# Shaping a nanobody against a bacterial UPF0033 domain

A loop proline, next to a cysteine, marked the site on this bacterial UPF0033 domain-containing protein. Nearby helices added greasy side chains mixed with lysine, arginine and asparagine. All structures and binding effects described here were computed, not measured.

Target sequence: MLQKVDARGVSCPLPVVMTKKAIENTKGEIEVLVDNATARENIIRLVKNLGLSAKVTNVDDEYIIHISR

Starting nanobody: QWQLVESGGGLVQAGGSLRLSCTASGFTLSDYNNAWYRQTAGNEREWVAFIFRDGMTFYAKSVKGRFTISRDNAKNTVYLQMNSLKPEDTAVYYCATFKPLSSSGFKKHWGQGTPVTVSS

Computed backbone of the complex, before any changes:
Amino acid sequence: MLQKVDARGVSCPLPVVMTKKAIENTKGEIEVLVDNATARENIIRLVKNLGLSAKVTNVDDEYIIHISR
Amino acid sequence: QWQLVESGGGLVQAGGSLRLSCTASGFTLSDYNNAWYRQTAGNEREWVAFIFRDGMTFYAKSVKGRFTISRDNAKNTVYLQMNSLKPEDTAVYYCATFKPLSSSGFKKHWGQGTPVTVSS
């Protein structure tokens, strides 16, 4: 089951906070939308620290981060 | 009653170091996520560093590699170690605790701030 987290327009550190909460609340895959490089890099580091996988797609000035176990 | 008190601010020359402290009373700081913010006159507060309950830390790009957030649970205190200070780091520094709401959101509980001035 895919859970979507829309963190565009949300100031740091909230995107990484929202992502960690989503990871804790679901066992499925997660798709996170962010609109800045700081949020992207913080989320990638979070995912790596938790032993999960992240794939990033860049669309215009936004990023889609797909998180899988 | 939740209270956060910052200390350790002051005047320091560029290239110097300073350690800020934020001591909590009325609650256990390690039960929550905590952050440091800073504010210059006429601007919104800018996020600086964040520490999760579990100890993972994250930083704004402008301070990464120079600043370190840490927590001492026995002292109910969060720290910000600031190294290689620049005049651009001049600001009032605020400690914040992220208090969960009954819904899915949260509210930041703020300290009163501690001023830091970095001279050239």

Both chains are numbered sequentially, without an antibody scheme. At the start, the binder's framework W47 lay against target C12 and P13, CDR2 covered the helices, and S104 in CDR3 made a backbone hydrogen bond with target K21.

## CDR2 on the helices

The first candidate was F52L+F58D. Binder F52 had rested on target V17 and K20, and F58 on target V16, N42, R45 and L46. It ranked far worse, and no reliable pose emerged. Shrinking one hydrophobic side chain and charging another probably left this patch poorly covered.

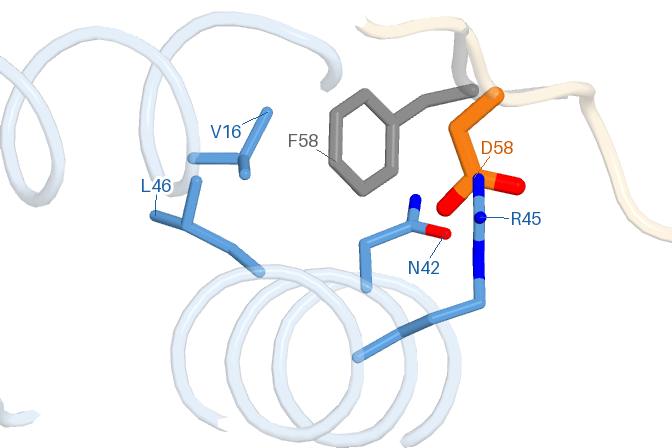
F58D laid onto the earlier pose, with the old side chain gray, the new one orange and target V16, N42, R45 and L46 blue. These views use one predicted model apiece and draw its polar contacts as dashes; some don't hold up in repeat predictions, and the text doesn't count them.

F52Q+D54N replaced the same F52 ring along with D54, which had formed a salt bridge with target K20. The predicted effect was strongly negative. The binder could not be placed with confidence, perhaps because that lysine lost both a packing surface and an opposite charge.

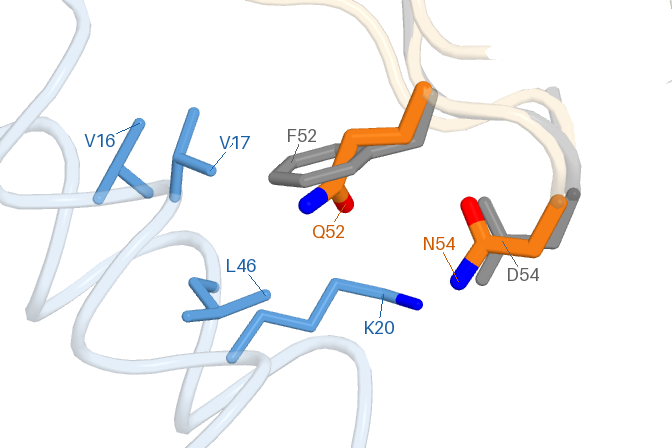
F52Q+D54N laid onto the earlier pose, beside target V16, V17, K20 and L46.

## CDR3 near target L14, V17 and K21

K99V+P100L changed two binder residues that had no lasting target contact. This candidate ranked better and became the best design so far. V99 still made no steady contact and L100 only grazed target K21, so the contacts explained little. Removing a positive charge near a lysine-rich surface, or a rigid proline from the loop, may have helped.

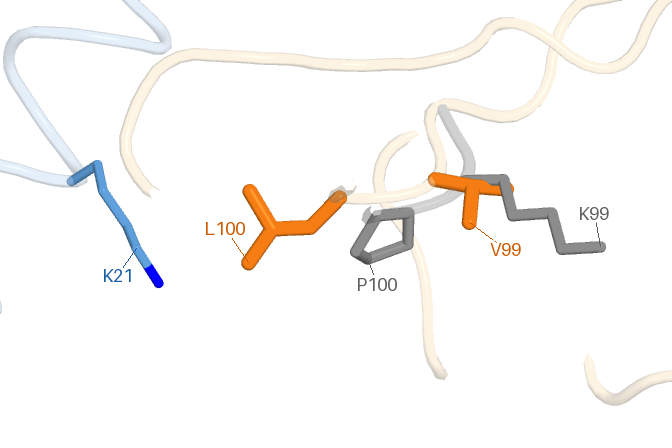
K99V+P100L with target K21.

In F98V+S103I, binder F98 had lain against target P13 and L14, while S103 had brushed target K21. The pair ranked far worse. The binder adopted a different pose, with V98 lacking steady contact and I103 against target M1. The lost ring may have helped fix the original orientation.

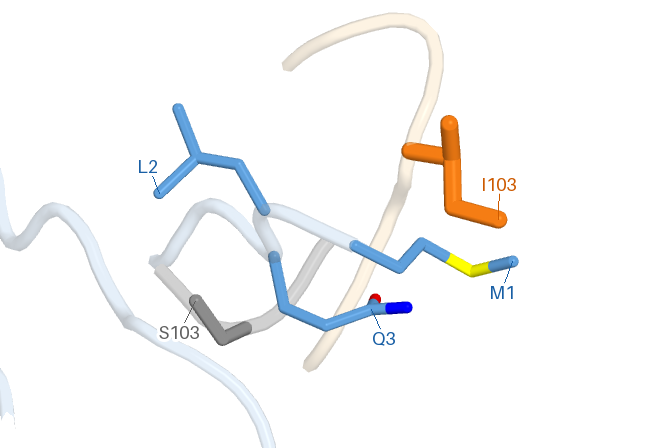
S103I with target M1, L2 and Q3, the old binder laid onto the new pose.

S103I+F106Y repeated the serine swap and added a hydroxyl to F106, which had covered target V17. Its predicted effect was negative. Y106 kept that contact, I103 found no steady partner, and binder M56 came off target K20. Either swap might have disturbed the neighboring packing.

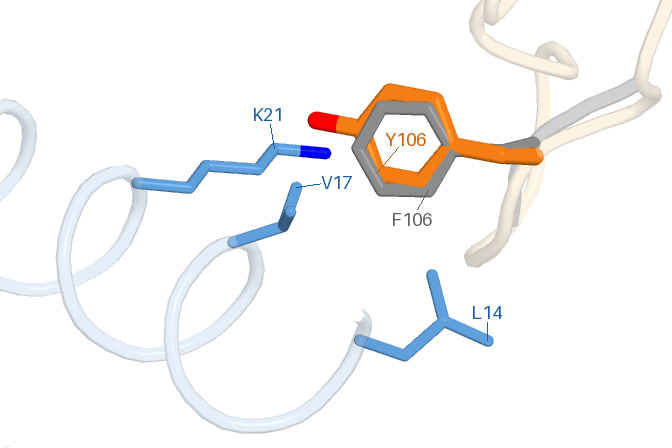
F106Y beside target L14, V17 and K21.

## The aromatic rings and neighboring CDR1

F50E+F58M removed two CDR2 rings: F50 from target P13 and V17, and F58 from the patch around target L46. It ranked far worse and gave no dependable pose. Glutamate probably suited the nonpolar surface poorly, and flexible methionine may not have replaced a flat ring.

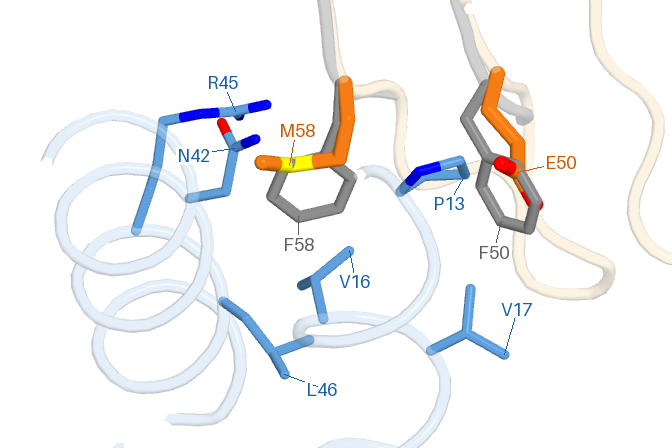
F50E+F58M laid onto the earlier pose, near target P13, V16, V17 and L46.

N33D+F98L altered CDR1's N33, lightly touching target V17, and the ring on target P13 and L14. The predicted effect was large and negative, with no convincing placement. Leucine kept the hydrophobic character but perhaps lacked the necessary shape, although this pair alone could not assign blame.

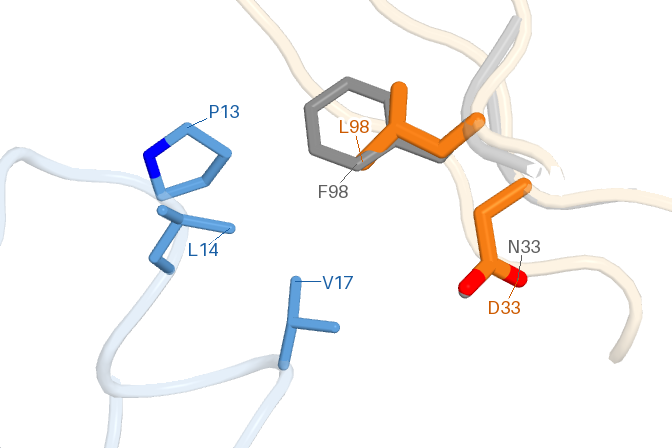
N33D+F98L laid onto the earlier pose, beside target P13, L14 and V17.

N33L+F98W put other side chains over the same three target residues. It ranked far worse. Yet L33 still brushed target V17, W98 covered target P13, L14 and V17, and binder F106 gained target L14. These contacts did not explain the result: added packing was no guarantee of improvement.

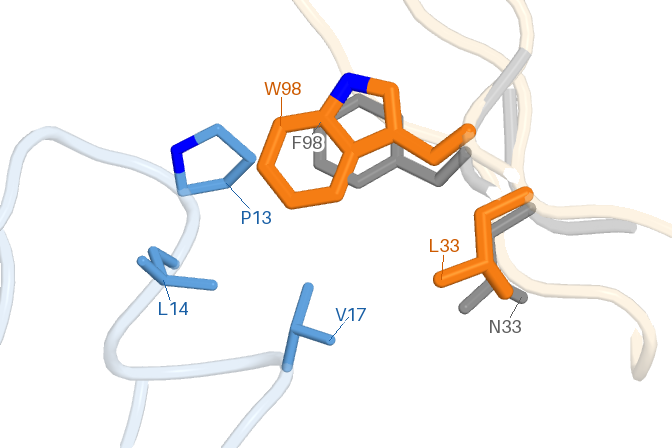
N33L+F98W with target P13, L14 and V17.

F50W+F58Y enlarged the ring on target P13 and V17 and added a hydroxyl to the one near target L46. The predicted effect was strongly negative. No trustworthy pose was found, suggesting that aromatic character alone was insufficient at one or both positions.

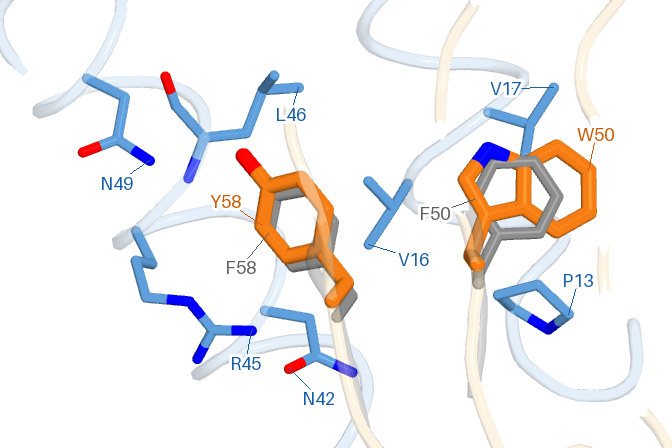
F50W+F58Y with target P13, V16, V17, R45 and L46.

F58Y+S103G paired that tyrosine, in place of the ring on target V16, N42, R45 and L46, with a glycine where serine had grazed target K21. It ranked far worse. Both positions kept their contacts, and Y58 hydrogen-bonded to the backbone of target L46, but the pose shifted and binder F106 left target V17. Accommodating the hydroxyl, or loosening the loop with glycine, may have cost more than the bond returned.

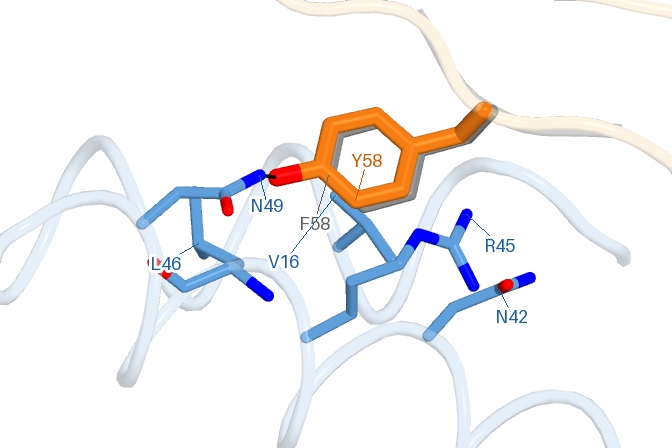
F58Y among target V16, N42, R45, L46 and N49.

## Across the three binding loops

In T57L+S103T, binder T57 had made a backbone hydrogen bond with target R45, and S103 had skimmed target K21. The candidate ranked worse. L57 only brushed the arginine, while T103 lightly touched target K21 and N25. Losing the bond was a plausible cause, since a side-chain swap can move the backbone beneath it.

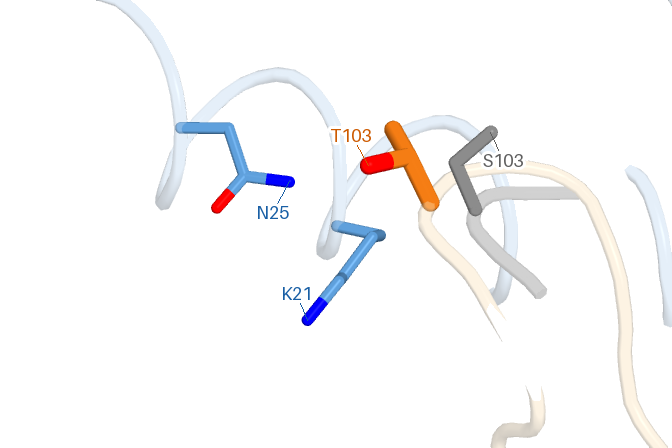
S103T beside target K21 and N25.

N33D+F98V changed the asparagine near target V17 and the ring over target P13 and L14. Here the predicted effect was negative. Neither new residue held a contact, binder F106 moved from target V17 to L14, and binder M56 lost target K20. Valine was probably too short to fill the ring's place.

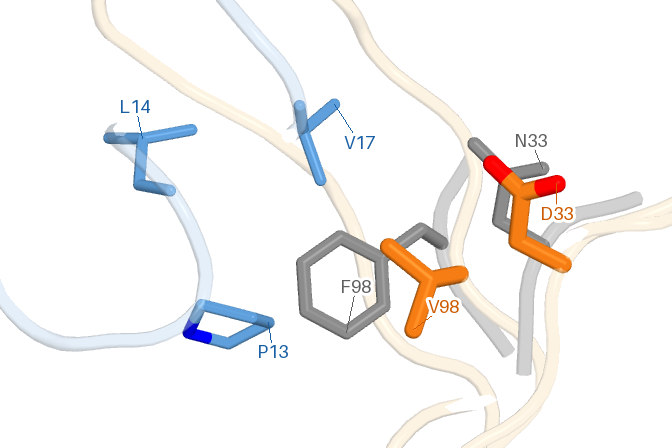
N33D+F98V with target P13, L14 and V17.

M56S+F106V shortened M56, which had spanned target K20, L46, N49 and L50, and F106, which had rested on target V17. It ranked far worse, leaving the pose uncertain. A small polar serine seemed unlikely to replace methionine's long nonpolar reach.

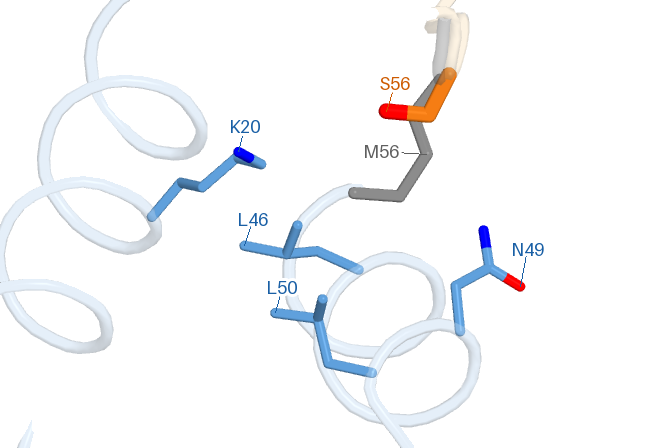
M56S laid onto the earlier pose, near target K20, L46, N49 and L50.

N33D+F106V changed two neighbors of target V17, one grazing it and one pressed against it. The predicted effect was positive, making this the best design so far. D33 had no steady contact, V106 settled on target L14, and binder L101 gained target V17. The smaller valine may have let CDR3 repack, while aspartate may have complemented the site's positive charge. Neither swap was isolated, but together they cast suspicion on their earlier partners, the F98 swaps and M56S.

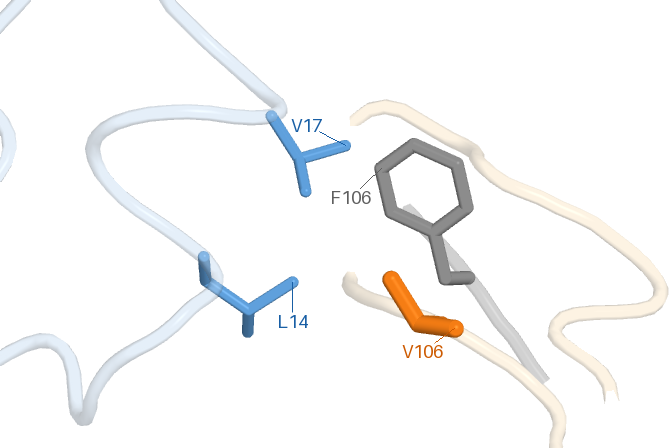
F106V with target L14 and V17.

F50D+V106W replaced the ring on target P13 and V17 and the valine on target L14. This candidate ranked far worse and had no reliable pose. A charge against nonpolar residues, crowding by tryptophan, or both could have been responsible.

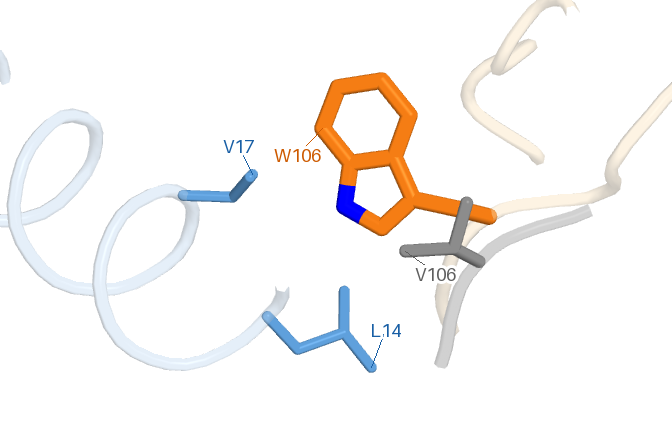
V106W laid onto the earlier pose, beside target L14 and V17.

F52W+F58N enlarged the ring on target V17 and K20 and put an amide in place of the ring around target V16 and L46. A strongly negative predicted effect followed. The binder's position was unresolved, possibly from too much bulk at 52 or too little hydrophobic surface at 58.

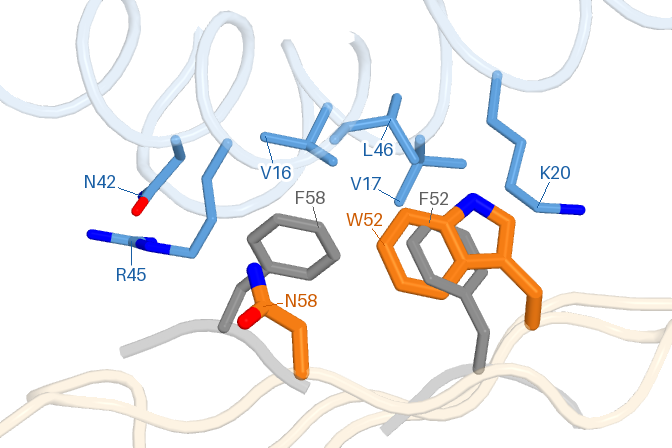
F52W+F58N laid onto the earlier pose, near target V16, V17, K20 and L46.

## The whole interface

The best design overall carried N33D+K99V+P100L+F106V. It ranked far better than the start, and its interface was predicted with moderate confidence.

Final nanobody: QWQLVESGGGLVQAGGSLRLSCTASGFTLSDYDNAWYRQTAGNEREWVAFIFRDGMTFYAKSVKGRFTISRDNAKNTVYLQMNSLKPEDTAVYYCATFVLLSSSGVKKHWGQGTPVTVSS

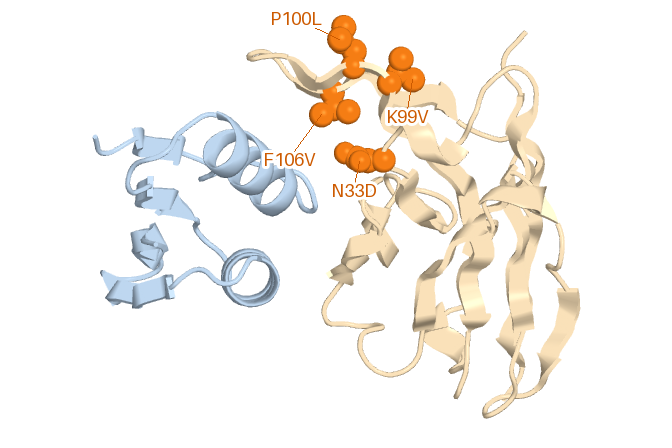
The final complex, with the target pale blue, the binder pale orange and side chains that differ from the start as orange spheres.

The predictions favored an unchanged CDR2 beside framework W47: F50 over target P13 and V17, F52 over target V17 and K20, M56 reaching target L46 and L50, and F58 among target V16, N42, R45 and L46. Acidic binder D54 paired with target K20, while binder T57 and Y59 made backbone hydrogen bonds with target R45 and N42.

In CDR3, they favored phenylalanine at 98 against target P13, leucine at 101 on target V17 and K21, and a compact valine at 106 on target L14. Because swaps came in pairs, individual preferences remained inferences. Still, every candidate that altered binder F50, F52, F58 or F98 ranked worse, even with another aromatic residue. The predictions thus argued against charging, shrinking or enlarging those rings, and for adjusting the loop residues around them.